The target is a DUF3850 domain-containing protein from Syntrophaceae: MRHELKTDGDVFQAVLDGRKTYELRFDDRDYKIDDELLLREVKYTGEEMRNGKPLVYTGSAILVRVTHILRGPAYGLMEGWVIMSIIRAVKDSQE

The starting binder is a nanobody: QVQLQESGGGLVQPGGSLRLSCAASGRSIDIYLASWFRQAPGKEREFVAVASRYKGRTFYADSVQGRFTVSRDDAKNTVYLQMNSLKPEDTAVYYCAISVDDRIFDADYYWGQGTQVTVSS

Computed backbone of the complex, before any changes:
Amino acid sequence: MRHELKTDGDVFQAVLDGRKTYELRFDDRDYKIDDELLLREVKYTGEEMRNGKPLVYTGSAILVRVTHILRGPAYGLMEGWVIMSIIRAVKDSQE
Amino acid sequence: QVQLQESGGGLVQPGGSLRLSCAASGRSIDIYLASWFRQAPGKEREFVAVASRYKGRTFYADSVQGRFTVSRDDAKNTVYLQMNSLKPEDTAVYYCAISVDDRIFDADYYWGQGTQVTVSS
């Protein structure tokens, strides 16, 4: 299954740089191990959009694969929330 | 800049029903997760129910499944919790909580001040 997710620019860069290797989300999409996440970079933050900025995708995206899921409640993670371990899905194809 | 006001709490007998409401105020509110939590005296706050904007999906704690119904009226920025077949163990302060963004792994919930529900003979 592939899920499309909005990703703020600084977070997007952290995933791209290999510094952020997880996703923390409310599991309303029924995430499973081996699912793909298409992280689509957005121009404006959630706060900016609440303050009237439109949804604008920059056109950049990162495809990642879910390799492990920690499901709340646990470790302060609330019920319904998940932490997903992710890896870049394109590393072994054709960079 | 989102303010939440719960209402509809009170004293009710076992087997009774209550409907909680939560009005969100603020300009351009875009509720993503519309949630209810509760806290009984001496206990940690616990999840009760959530209505996600994603495909209108709803989720419930096992202890309330089949008895409680969460709903939302996005035109009025209002969240509801219909509580049926109430039991003494449902006695708690009930908190409305909303999330305003589906990319909120680092965004917090906005919380109401709570409304008391007491189920007692």

The site spans the target's strand residues K6, L24, R25, F26 and W81, loops bearing D8, D28, R29 and M78, and a helix bearing G46 and R50. The nanobody meets it with all three CDR loops and part of its framework. Numbering runs sequentially along each chain, not by an antibody scheme. All structures and binding effects here are computed, and only experiments could confirm them.

How does I104→P, in the binder's CDR3, change binding? It is predicted to leave binding about as it is. The isoleucine has no steady partner, while proline rests against the target's L24 and R25. Elsewhere, binder D108 gains a salt bridge to target R50 and binder F105 leaves target V11. With no net benefit, the starting design remains the current lead.

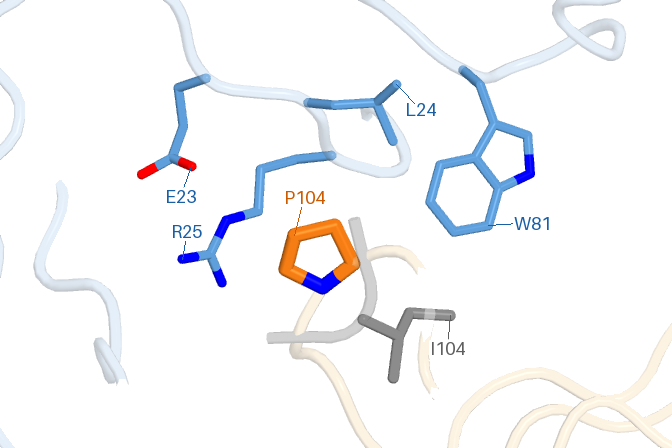
I104→P beside target E23, L24, R25 and W81, with the old side chain gray, the new one orange and the target's residues blue. Dashes in these pictures mark polar contacts in a single prediction; the text goes by what most predictions agree on, which may be fewer bonds.

Could D108→Y, also in CDR3, raise the binder's affinity? Yes, it is predicted to. The aspartate makes no lasting contact, whereas tyrosine lies against the target's M78, which binder Y109 gives up. An aromatic ring probably suits that greasy methionine better than a carboxylate does. The swap is carried forward.

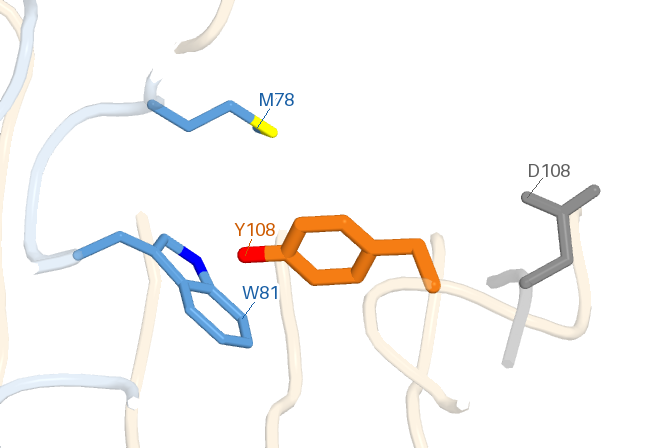
D108→Y near target M78 and W81, with the old binder laid onto the new pose.

Tighter or looser binding after S52→R in CDR2? Much looser, by prediction. The serine sits against the target's F26 and hydrogen-bonds to its D28. Arginine might seem a natural partner for that aspartate, but the model finds no reliable bound arrangement, perhaps because the space is too small. Serine stays.

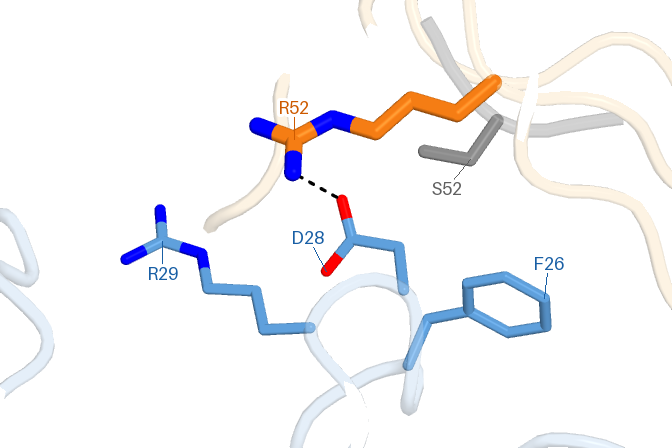
S52→R with target F26, D28 and R29.

Is R57→K + I104→P likely to make the binder stickier? Yes, it is modelled as stickier. In CDR2, the arginine touches target D28 and D30 and hydrogen-bonds to the backbone of D27, while lysine keeps only the D28 contact. Binder position 104 meets target L24 before and after, and binder Y108 gains contact with target W81. Proline alone made little difference earlier, but on another background, so neither swap can claim the credit. Both enter the current lead.

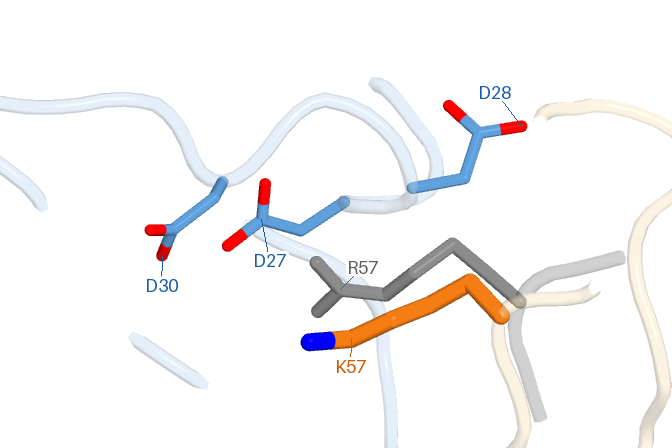
R57→K with target D27, D28 and D30.

How would you characterise the impact of Y108→K on the bound state? The modelled complex is destabilised. The tyrosine lies against the target's M78 and W81 and hydrogen-bonds to the latter. Lysine gives up all of this to sit by target R50, probably a poor exchange given that both are positive. Tyrosine is retained.

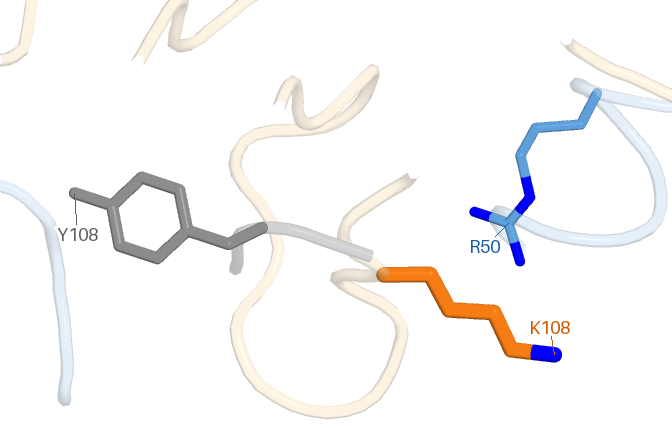
Y108→K near target R50, with the old binder laid onto the new pose.

What does V50→I, in CDR2, do to binding? It erodes predicted binding. Both side chains touch the target's F26, but with isoleucine, binder Y108 no longer nestles against target W81 and binder F105 leaves target R50. The extra bulk may nudge the fit out of place despite new contacts elsewhere. Valine stays.

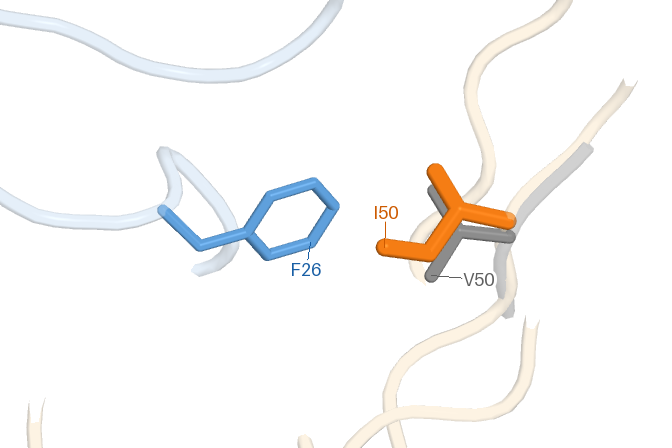
V50→I against target F26.

Could L33→M + Y54→L strengthen the binder's hold? No, it is expected to weaken it greatly. Binder L33, in CDR1, rests on the target's F26 and W81, and binder Y54, in CDR2, lies along target D28 and R29. The variant cannot be placed on the target with confidence, so there are no new contacts to show which swap does the harm. Neither is kept.

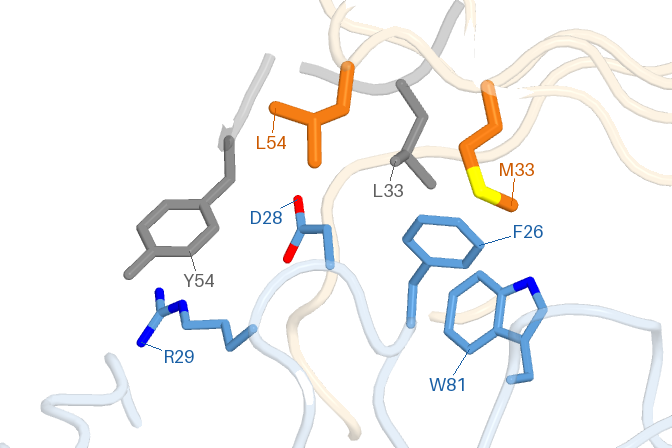
L33→M + Y54→L with target F26, D28, R29 and W81.

Does the binder hold tighter or looser after F105→Q in CDR3? Tighter, in the model. The phenylalanine leans on the target's helix at G46 and R50, while glutamine only grazes target D8. Binder V100 and Y110 now settle against target R50, so the benefit may be indirect, with removal of the ring making room for them. This becomes the current lead.

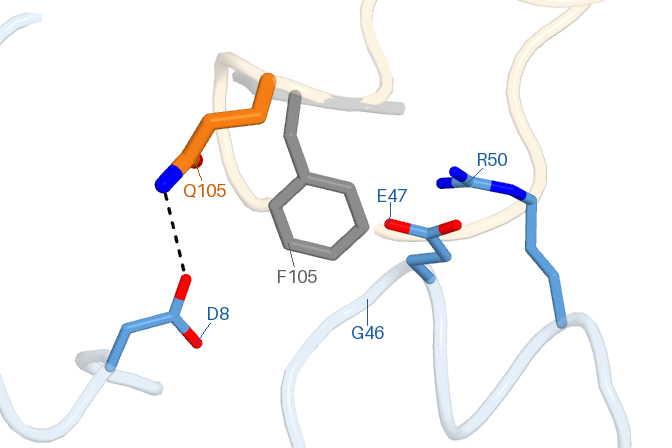
F105→Q with target D8, G46, E47 and R50.

Is R103→N, in CDR3, likely to give a stickier binder? No, it is predicted to be far less sticky. The arginine lies along the target's K6, forms a salt bridge with its D8 and hydrogen-bonds to the backbone of its Y44. Asparagine manages only a hydrogen bond to D8, apparently lacking the reach and charge for the rest. Arginine stays.

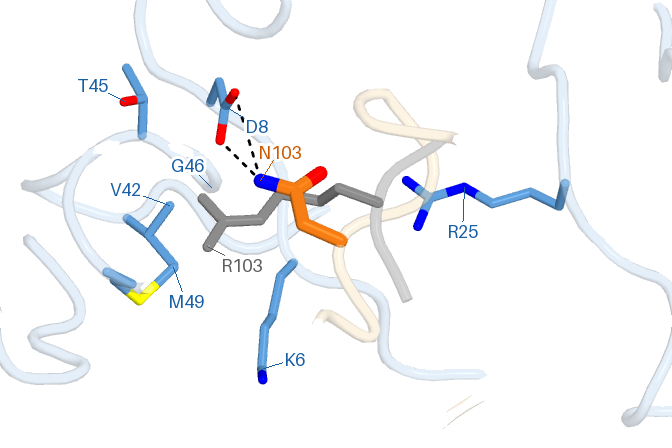
R103→N among target residues including K6, D8, R25 and G46.

What is the impact of F59→K, in CDR2, on the bound state? It is computed to be less stable. The phenylalanine touches the target's F26 and G80, and lysine keeps only G80. Binder F47, in the framework, also loses target M78. Leaving the target's F26 ring less covered is a plausible cost, and the swap is dropped.

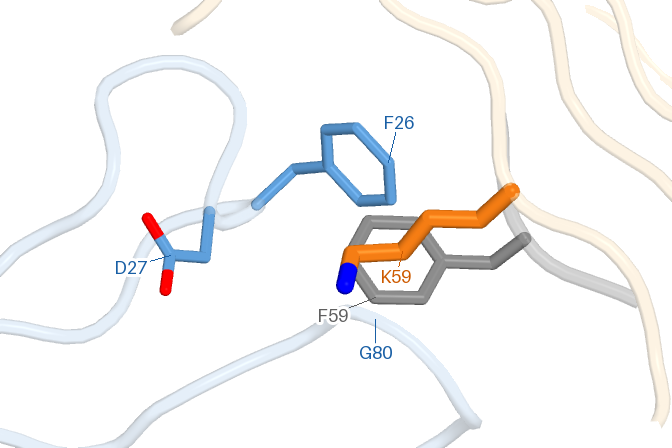
F59→K with target F26, D27 and G80.

How does binding respond to R103→Y? Predicted binding falls sharply. Tyrosine is large enough to touch the target's K6, D8, G46 and M49, but it forms neither arginine's salt bridge to D8 nor its bond to the Y44 backbone. Together with the asparagine step, this suggests that neither bulk nor polarity can replace the long, charged side chain. The current lead stands.

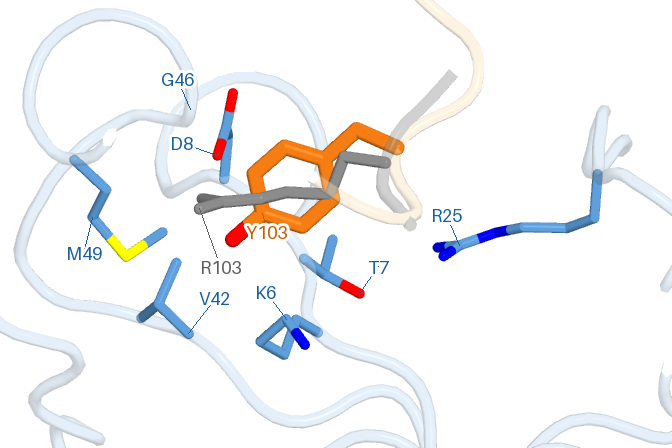
R103→Y among target residues including K6, D8, G46 and M49.

Could Y32→F + L33→F, both in CDR1, boost affinity? No, the expected affinity drops steeply. Binder Y32 hydrogen-bonds to target D28, and binder L33 fits against target F26 and W81. The pair removes a hydroxyl and adds bulk, and no dependable complex emerges. Either change could be responsible, and both are discarded.

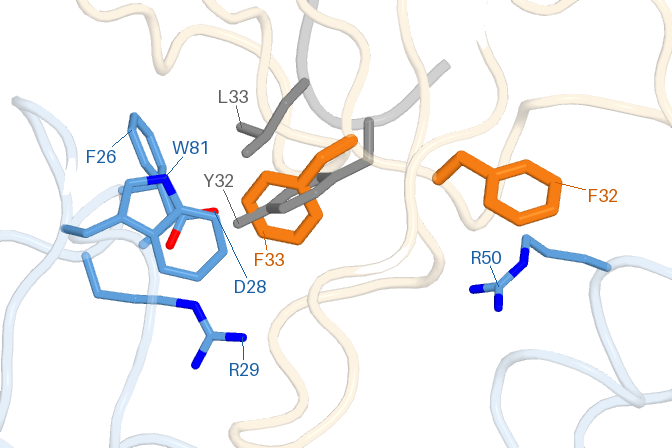
Y32→F + L33→F with target F26, D28, R29, R50 and W81.

Tighter or looser after P104→G + Y108→K? Far looser, as computed. The proline rests on the target's L24 and R25, which glycine merely brushes, and lysine again abandons target M78 and W81 for R50. Binder D106 also loses its salt bridge to target R50 and ends up near the like-charged target D8. Lysine alone hurt an earlier lead, and glycine may add unwelcome flexibility, though its share is not isolated. Neither is adopted.

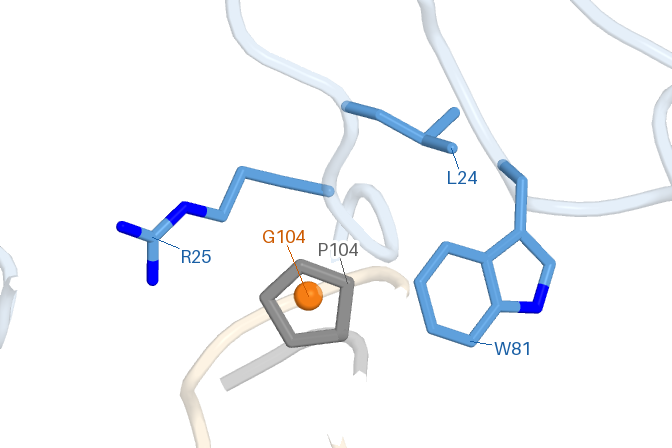
P104→G with target L24, R25 and W81.

Would S52→Y make the binder stickier? No, the model makes it much less sticky. Tyrosine still touches the target's F26 and D28 but loses serine's hydrogen bond to D28. With arginine also faring badly, this position appears to need a small side chain that can bond at close range. Serine is kept.

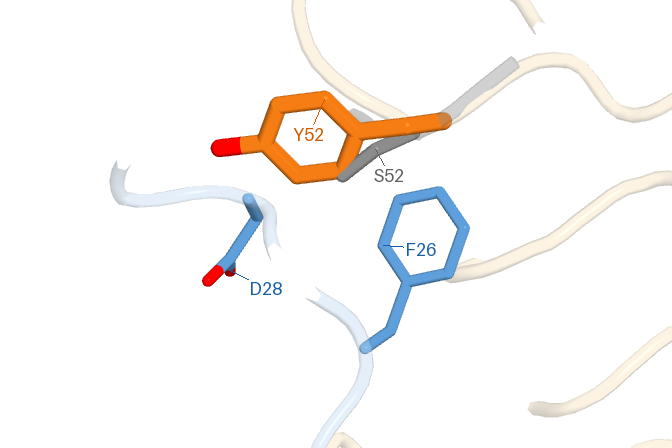
S52→Y with target F26 and D28.

How does the bound state fare with Y54→K? Its predicted stability is essentially unaltered. The tyrosine lies against the target's D28 and R29, while lysine keeps D28 and brings its positive charge close to R29. Attraction to one may offset repulsion from the other. The current lead is unchanged.

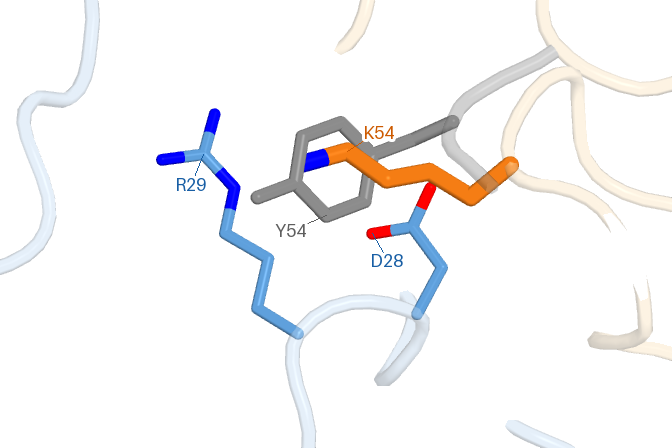
Y54→K with target D28 and R29.

What does P104→S + Y108→I do to binding? It severely erodes modelled binding. Serine keeps proline's contact with target R25 but loses L24, and isoleucine trades tyrosine's hold on target M78 and W81 for R50. Binder D106 again drifts near target D8. A merely hydrophobic residue at 108 may not be enough, but this step cannot separate the two swaps. Both are left behind.

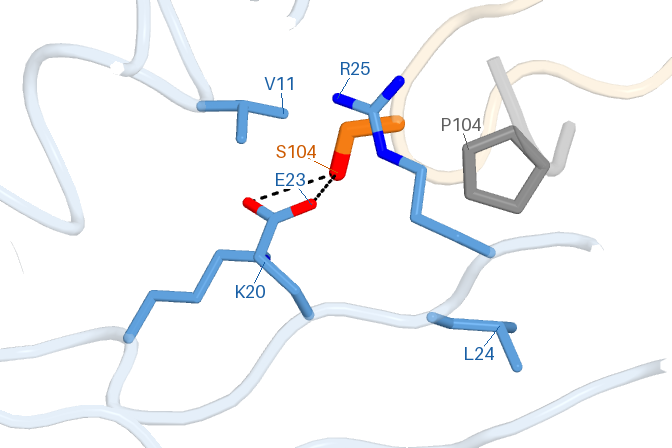
P104→S near target V11, K20, E23, L24 and R25, with the old binder laid onto the new pose.

Could D102→T, in CDR3, improve the binder's grip? No, predicted binding stays about level. The aspartate forms salt bridges with the target's K6, R25 and R29, plus a backbone hydrogen bond to R25, while threonine scarcely reaches any of them. The contacts do not explain why this costs so little. Aspartate remains.

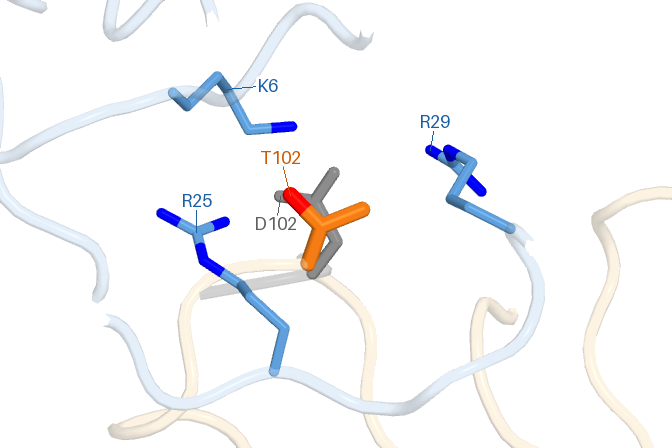
D102→T with target K6, R25 and R29.

The best design overall carries R57→K + I104→P + F105→Q + D108→Y and is predicted to bind far better than the start, with a confidently modelled interface: QVQLQESGGGLVQPGGSLRLSCAASGRSIDIYLASWFRQAPGKEREFVAVASRYKGKTFYADSVQGRFTVSRDDAKNTVYLQMNSLKPEDTAVYYCAISVDDRPQDAYYYWGQGTQVTVSS

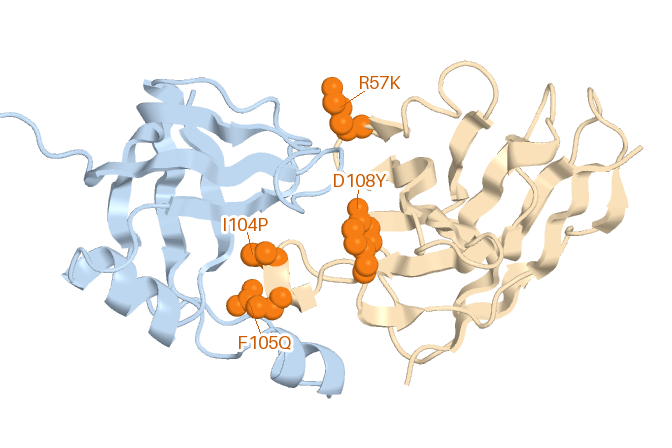
The whole final complex, with the target pale blue, the binder pale orange and the side chains that differ from the start as orange spheres.

The predictions favor a binder that covers the target's hydrophobic F26, M78 and W81. That means tyrosine at binder position 108, touching target M78 and hydrogen-bonding to W81, with phenylalanine at 59 and a compact valine at 50 against target F26. Binder L33 belongs to this patch too, though it is only ever changed alongside another residue. The key polar anchors appear to be the binder's small S52, bonded to target D28, and its long, positive R103, paired with target D8.

Elsewhere on the binder, the predictions prefer glutamine to phenylalanine at 105 and favor K57 and P104 as a pair, while tolerating lysine at 54 and threonine at 102. They argue against bulk at 52, a larger side chain at 50, neutral replacements at 103, and giving up the aromatic rings at 59 and 108.